Antibody variants against a ribosome modulation factor-related protein

The target is a ribosome modulation factor-related protein from Gammaproteobacteria: MNIKEIDQPKWSLETLNKAYRKGYLFGLSGESNTHCPYQSEVIAAAWEAGWMDGTTAATDASRQTAIA

The starting antibody Fv, numbered sequentially along each chain, is: VH: QVQLVQSGAEVKKPGSSVKVSCKASGYTFSRSFISWVRQAPGQGLEYLGIIVVHAGKANYNEKFKGRVTITADKSTSTAYMELSSLRSEDTAVYYCARSLLTVGGPPPGLDVWGQGTMVTVSS VL: DVVMTQSPLSLPVTLGQPASISCRSSQSVLGSEGYNLLYWFQQRPGQSPRRLIYEASNRDSGVPDRFSGSGSGTDFTLKISRVEAEDVGVYYCMQSKELPPTFGQGTKLEIK

A model of the two together, with the target as the first chain:
Amino acid sequence: MNIKEIDQPKWSLETLNKAYRKGYLFGLSGESNTHCPYQSEVIAAAWEAGWMDGTTAATDASRQTAIA
Amino acid sequence: QVQLVQSGAEVKKPGSSVKVSCKASGYTFSRSFISWVRQAPGQGLEYLGIIVVHAGKANYNEKFKGRVTITADKSTSTAYMELSSLRSEDTAVYYCARSLLTVGGPPPGLDVWGQGTMVTVSS
Amino acid sequence: DVVMTQSPLSLPVTLGQPASISCRSSQSVLGSEGYNLLYWFQQRPGQSPRRLIYEASNRDSGVPDRFSGSGSGTDFTLKISRVEAEDVGVYYCMQSKELPPTFGQGTKLEIK
């Protein structure tokens, strides 16, 4: 039995939303999407979606700052 | 107006497959999970699986793993559920439901449902 | 699977009177962030389900305040303070803590 599987979160609606939020914070902070900590494909997909939205939010903030 | 519109009723023979569509409108489809739930006549609700639309990755209720496939087409804002090797006990109304991905809002959980698709499996 | 048990399964109520529906889970549905991952849905005759309550006690937008949810861990209650004719239908609880998400058997509310 792989002990790492016990430490990896199982998917649930909660786990998917948590992964999305973590990815969002990474994207917002400018971190690369290569830092996804999840091995589960479905959970990683939620993280990636968050990362993309966070990157977009950071880009919007940069445009506002650049104008000023 | 957020809306999920499903394909029409189906009548199928045992052993065949059915594919139900779920077209989303009124929100950014790629920012959601789409769940599939069924309801046999006069019975309760049973969860089939979920897809994270952004990357097209699905996960399934183990009871149906191997018979159910859930996909999404972002270009048409449409999710699909295909159930194979149909049996009479698969006769049910099949629903899609969304869970919206949020940073600071309520946790996701089936907040908008499609109108349902009746699938009848009979010989 | 987490078994969700509702009682009663049939609930005839006089118009204007309160109604109470119990939902019990076979194991705790308390999430890692301290939220009870418990939902209530209403299914009116001939319609698809509609979410009423999320996280055990939070009412969705547009849901009348006569609906309230309470409970924690394994024991949950949906209350309707004054039943109206439009409340007729079947009510389901659902847990989303464990895979697969599972529903109670439903409680059919009728006006007697």

All structures and binding outcomes here are computed, not measured.

The first design changes heavy-chain Phe33 to His, Asn59 to Phe and Leu101 to Arg. On the target, Phe33 touches Leu16 and Ala46, Asn59 meets Val42 and hydrogen-bonds to Trp11, and Leu101 touches Tyr20. The prediction is that these mutations weaken binding. No reliable pose emerges, but polar replacements at 33 and 101 may suit their hydrophobic partners poorly.

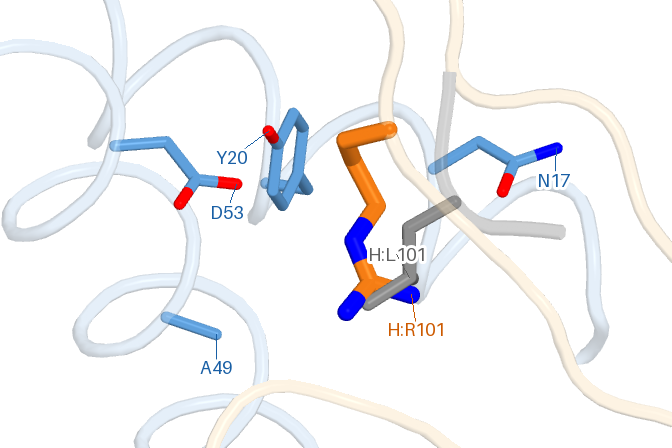
Heavy-chain Leu101 to Arg (old side chain gray, new orange), with target Asn17, Tyr20, Ala49 and Asp53 in blue. Each close-up shows one of several predicted models, with close polar atoms joined by dashes; the text counts only contacts that most of the models share.

Again from the start, heavy-chain Val52, touching target Ala45, goes to Phe, and heavy-chain Thr102, grazing target Asn17, Tyr20 and Arg21, to Ser. Predicted affinity goes up, and this design becomes the parent. Phe52 covers target Ala45 and Ala46, while Ser102 forms a backbone hydrogen bond with Asn17. Small alanines plausibly leave room for a ring, although either mutation could be responsible.

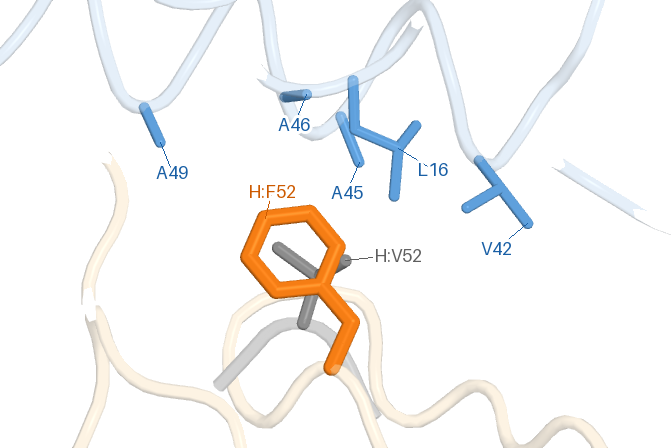
Heavy-chain Val52 to Phe, with target Ala45 and Ala46.

Heavy-chain Phe52 to Leu and Leu101 to Ser alter, respectively, the contacts with those alanines and with target Leu16, Asn17 and Tyr20. There is reason to expect much weaker binding. The pose is uncertain, but shrinking two hydrophobic side chains is a likely cause.

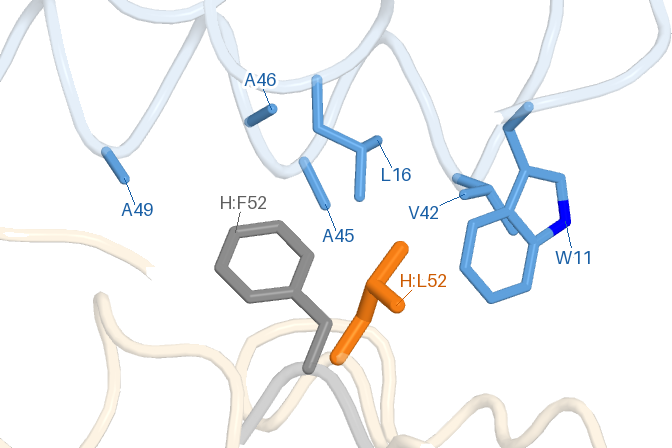
Heavy-chain Phe52 to Leu, with target Trp11, Leu16, Ala45 and Ala46.

Heavy-chain Phe52 to Leu is next paired with Pro107 to Ile, replacing a proline that lies against target Leu13, Glu14 and Asn17. This variant is predicted to bind less strongly than the parent. Leu52 still reaches both alanines, whereas Ile107 keeps only Glu14, so poorer packing at either site is possible.

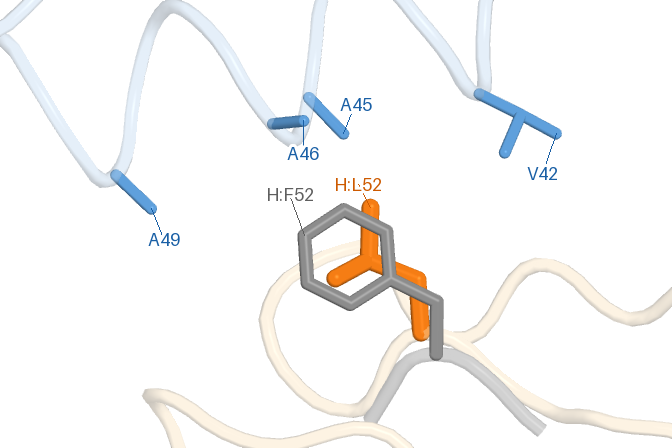
Heavy-chain Phe52 to Leu, with target Val42, Ala45, Ala46 and Ala49.

Heavy-chain Phe33 to Ile and Lys57 to Gln replace a ring touching target Trp11, Leu13 and Leu16 and a lysine salt-bridged to target Glu41. The computed result is essentially no change in affinity, and the parent stays. Ile33 retains only Leu13, and Gln57 only target Val42, suggesting that the ring and salt bridge are dispensable.

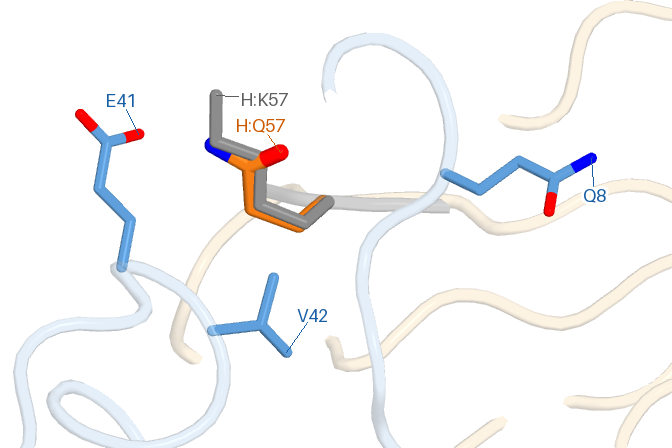
Heavy-chain Lys57 to Gln, with target Glu41 and Val42.

Another design combines heavy-chain Pro107 to Gly with light-chain Gly31 to Gln and Ser32 to Val. All three adjoin target Glu14, to which Ser32 hydrogen-bonds. The expectation is that this weakens binding. Gln31 only brushes Glu14, Gly107 and Val32 make no lasting contact, and light-chain Glu33 loses its salt bridge to target Arg21. Lost packing and polar bonds may both contribute.

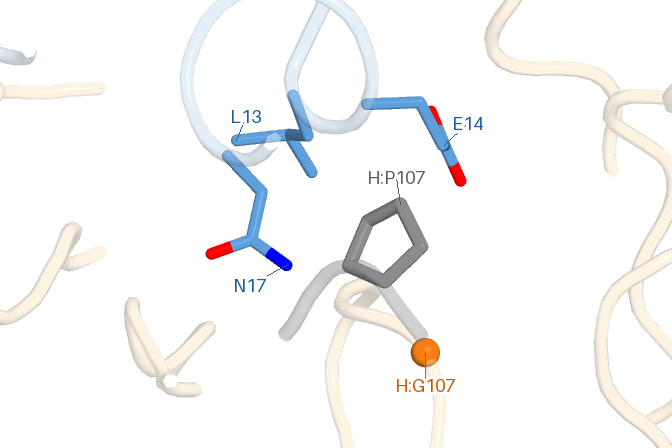
Heavy-chain Pro107 to Gly, with target Leu13, Glu14 and Asn17.

Heavy-chain Phe52 to Asp and Ser102 to Thr change the residues facing the target's alanine pair and Asn17. Under these mutations, modelled affinity falls sharply. Asp52 leaves the alanines for target Val42, while Thr102 makes backbone hydrogen bonds with target Asn17 and Arg21. The probable cost is placing a charge against a nonpolar patch.

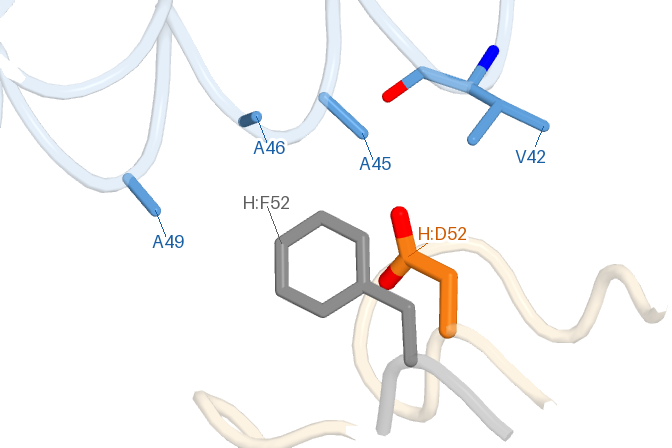
Heavy-chain Phe52 to Asp, with target Val42, Ala45 and Ala46.

Heavy-chain Pro107 to Ile is then made alone, at the contact with target Leu13, Glu14 and Asn17. Binding is expected to be stronger, and this becomes the parent. Ile107 keeps all three partners, perhaps fitting them more closely. This points to Leu52 as the liability in the earlier pairing.

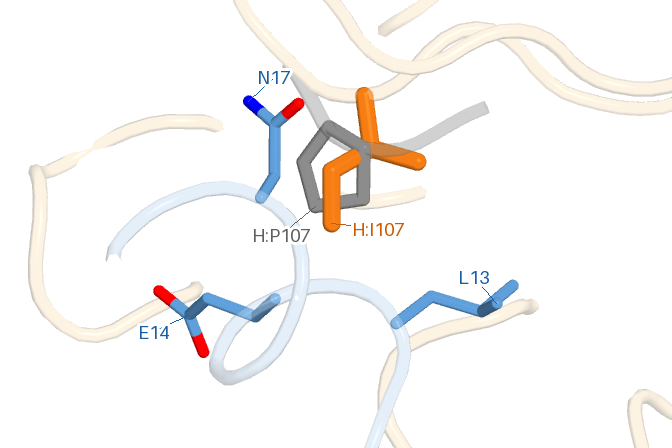
Heavy-chain Pro107 to Ile, with target Leu13, Glu14 and Asn17.

Heavy-chain Val103 to Ile enlarges a side chain resting on target Tyr20 and Tyr24. The variant is predicted to bind about as strongly as the parent, which is retained. Ile103 meets the same tyrosines, so its extra carbon apparently adds little.

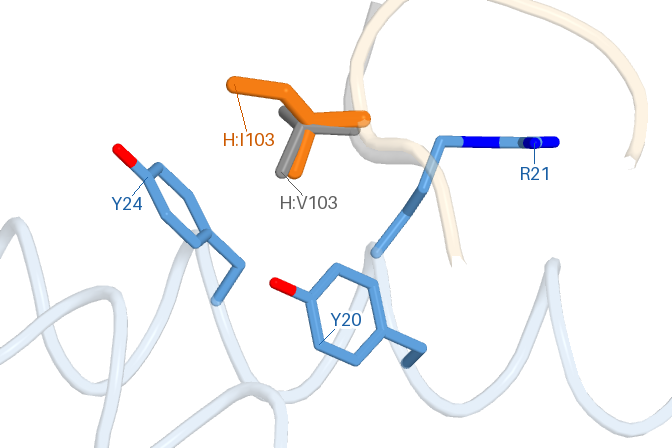
Heavy-chain Val103 to Ile, with target Tyr20 and Tyr24.

Heavy-chain Asn59 to Pro and light-chain Ser32 to Pro replace a neighbour of target Trp11 and a hydrogen-bonding partner of target Glu14 and Lys18. The calculation gives a large loss in affinity. The prolines still touch Trp11 and Glu14, respectively, but the serine's hydrogen bonds disappear. Proline lacks both a hydroxyl and a backbone NH, and may also strain either site.

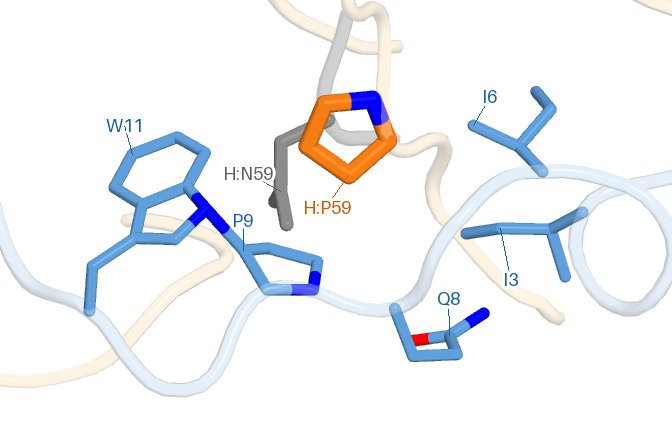
Heavy-chain Asn59 to Pro, with target Pro9 and Trp11.

Heavy-chain Ser102 to Gly removes the side chain from a residue hydrogen-bonded to target Asn17. The prediction is that binding is roughly unchanged, and the parent stands. The bond persists, presumably because it relies on backbone.

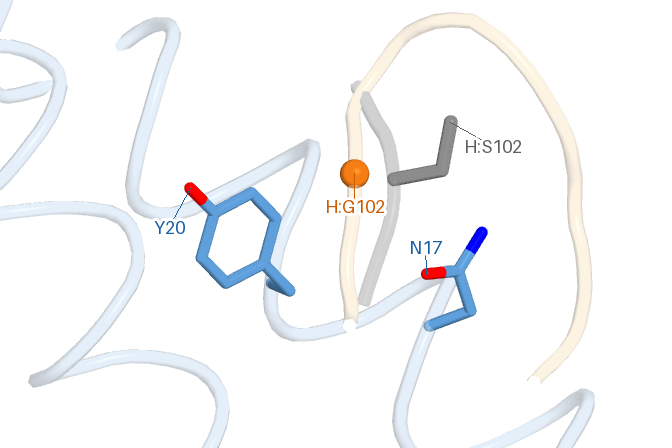
Heavy-chain Ser102 to Gly, with target Asn17 and Tyr20.

Heavy-chain Ile107 to Tyr brings a ring to the contact with target Leu13, Glu14 and Asn17. Computed affinity holds about steady, so isoleucine stays. Tyr107 gives up Leu13 but hydrogen-bonds to target Arg21, which may be an even trade.

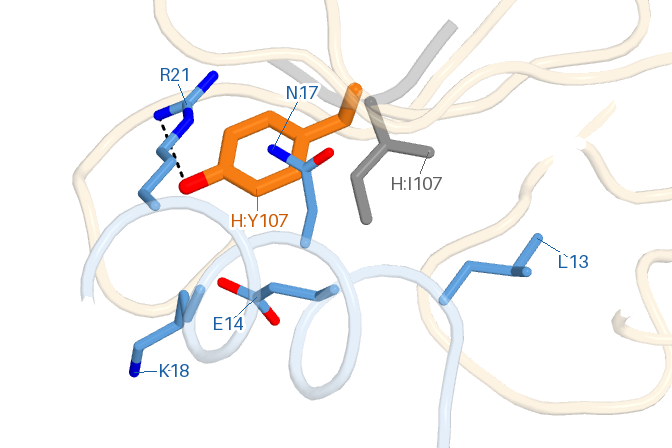
Heavy-chain Ile107 to Tyr, with target Leu13, Glu14, Asn17 and Arg21.

Heavy-chain His54 to Tyr lengthens a residue lying on target Ala45 and Ala49. There is reason to expect stronger binding, and the mutation is carried forward. Tyr54 also reaches target Met52, and heavy-chain Arg31 settles against target Asp53. The larger ring probably covers more of this helix's nonpolar face.

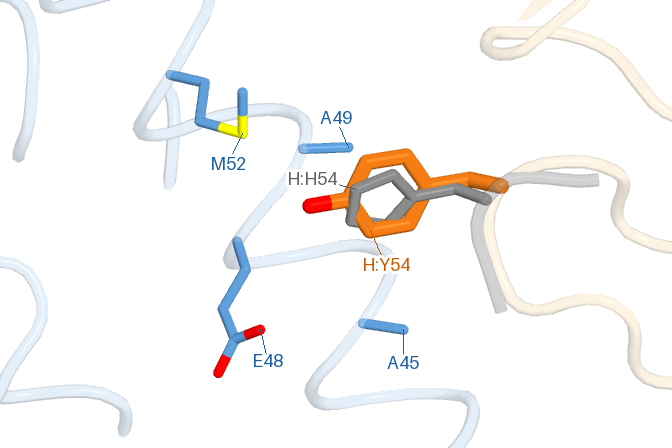
Heavy-chain His54 to Tyr, with target Ala45, Ala49 and Met52.

Heavy-chain Tyr54 to His and Ser102 to Asn alter that helix contact and the link to target Asn17. The variant is modelled as binding less strongly than the parent. Asn102 keeps the backbone bond, but His54 no longer reaches target Met52, consistent with losing the benefit of tyrosine.

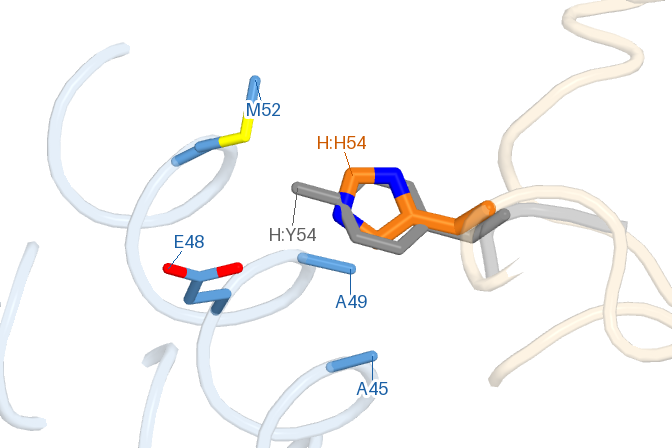
Heavy-chain Tyr54 to His, with target Ala45, Ala49 and Met52.

Heavy-chain Ser102 to Asn, beside target Asn17, is also combined with heavy-chain Gly109 to Ala and light-chain Pro101 to Leu, two positions without persistent target contact. The predicted result is a gain in affinity, and all three are kept. Asn102 preserves the backbone bond, Ala109 and light-chain Leu101 graze target Leu13, and hydrogen bonds form from heavy-chain Gly105 to target Arg21 and light-chain Ser32 to target Lys18. The loops may be better seated, but no single mutation can be credited.

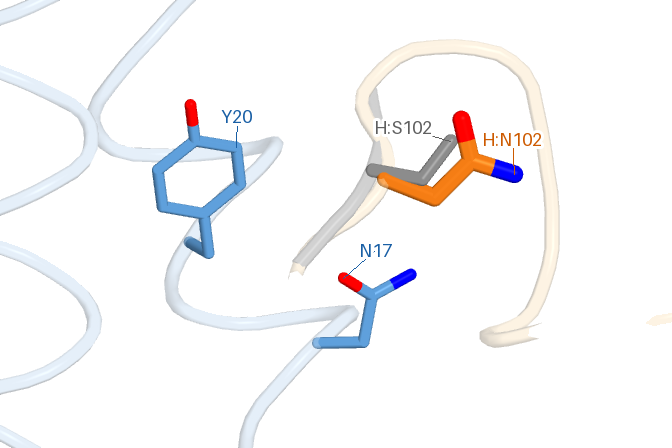
Heavy-chain Ser102 to Asn, with target Asn17 and Tyr20.

This design is the best overall, predicted to bind far more strongly than the start. It carries heavy-chain Phe52, Tyr54, Asn102, Ile107 and Ala109, and light-chain Leu101: VH: QVQLVQSGAEVKKPGSSVKVSCKASGYTFSRSFISWVRQAPGQGLEYLGIIFVYAGKANYNEKFKGRVTITADKSTSTAYMELSSLRSEDTAVYYCARSLLNVGGPIPALDVWGQGTMVTVSS VL: DVVMTQSPLSLPVTLGQPASISCRSSQSVLGSEGYNLLYWFQQRPGQSPRRLIYEASNRDSGVPDRFSGSGSGTDFTLKISRVEAEDVGVYYCMQSKELPLTFGQGTKLEIK

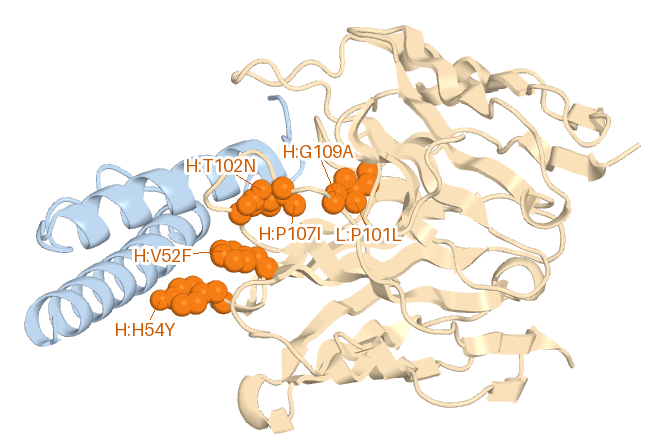
The final complex, with target pale blue, antibody pale orange and side chains differing from the start as orange spheres.

Against this target, the predictions favor hydrophobic coverage of two helical surfaces. On one, aromatic residues at heavy-chain 52 and 54 cover target Ala45, Ala46, Ala49 and Met52. On the other, aliphatic residues at heavy-chain 101 and 103 meet target Tyr20 and Tyr24, isoleucine or tyrosine at heavy-chain 107 lies against target Asn17, and light-chain Ser32 supplies hydrogen bonds to target Glu14 and Lys18. Heavy-chain 102 tolerates several small residues, while heavy-chain 33 and 57 accept isoleucine and glutamine together. On the evidence of combined mutations, the predictions disfavor leucine or aspartate at heavy-chain 52, polar residues at heavy-chain 101, glycine at heavy-chain 107, phenylalanine or proline at heavy-chain 59, and nonpolar replacements for light-chain Ser32.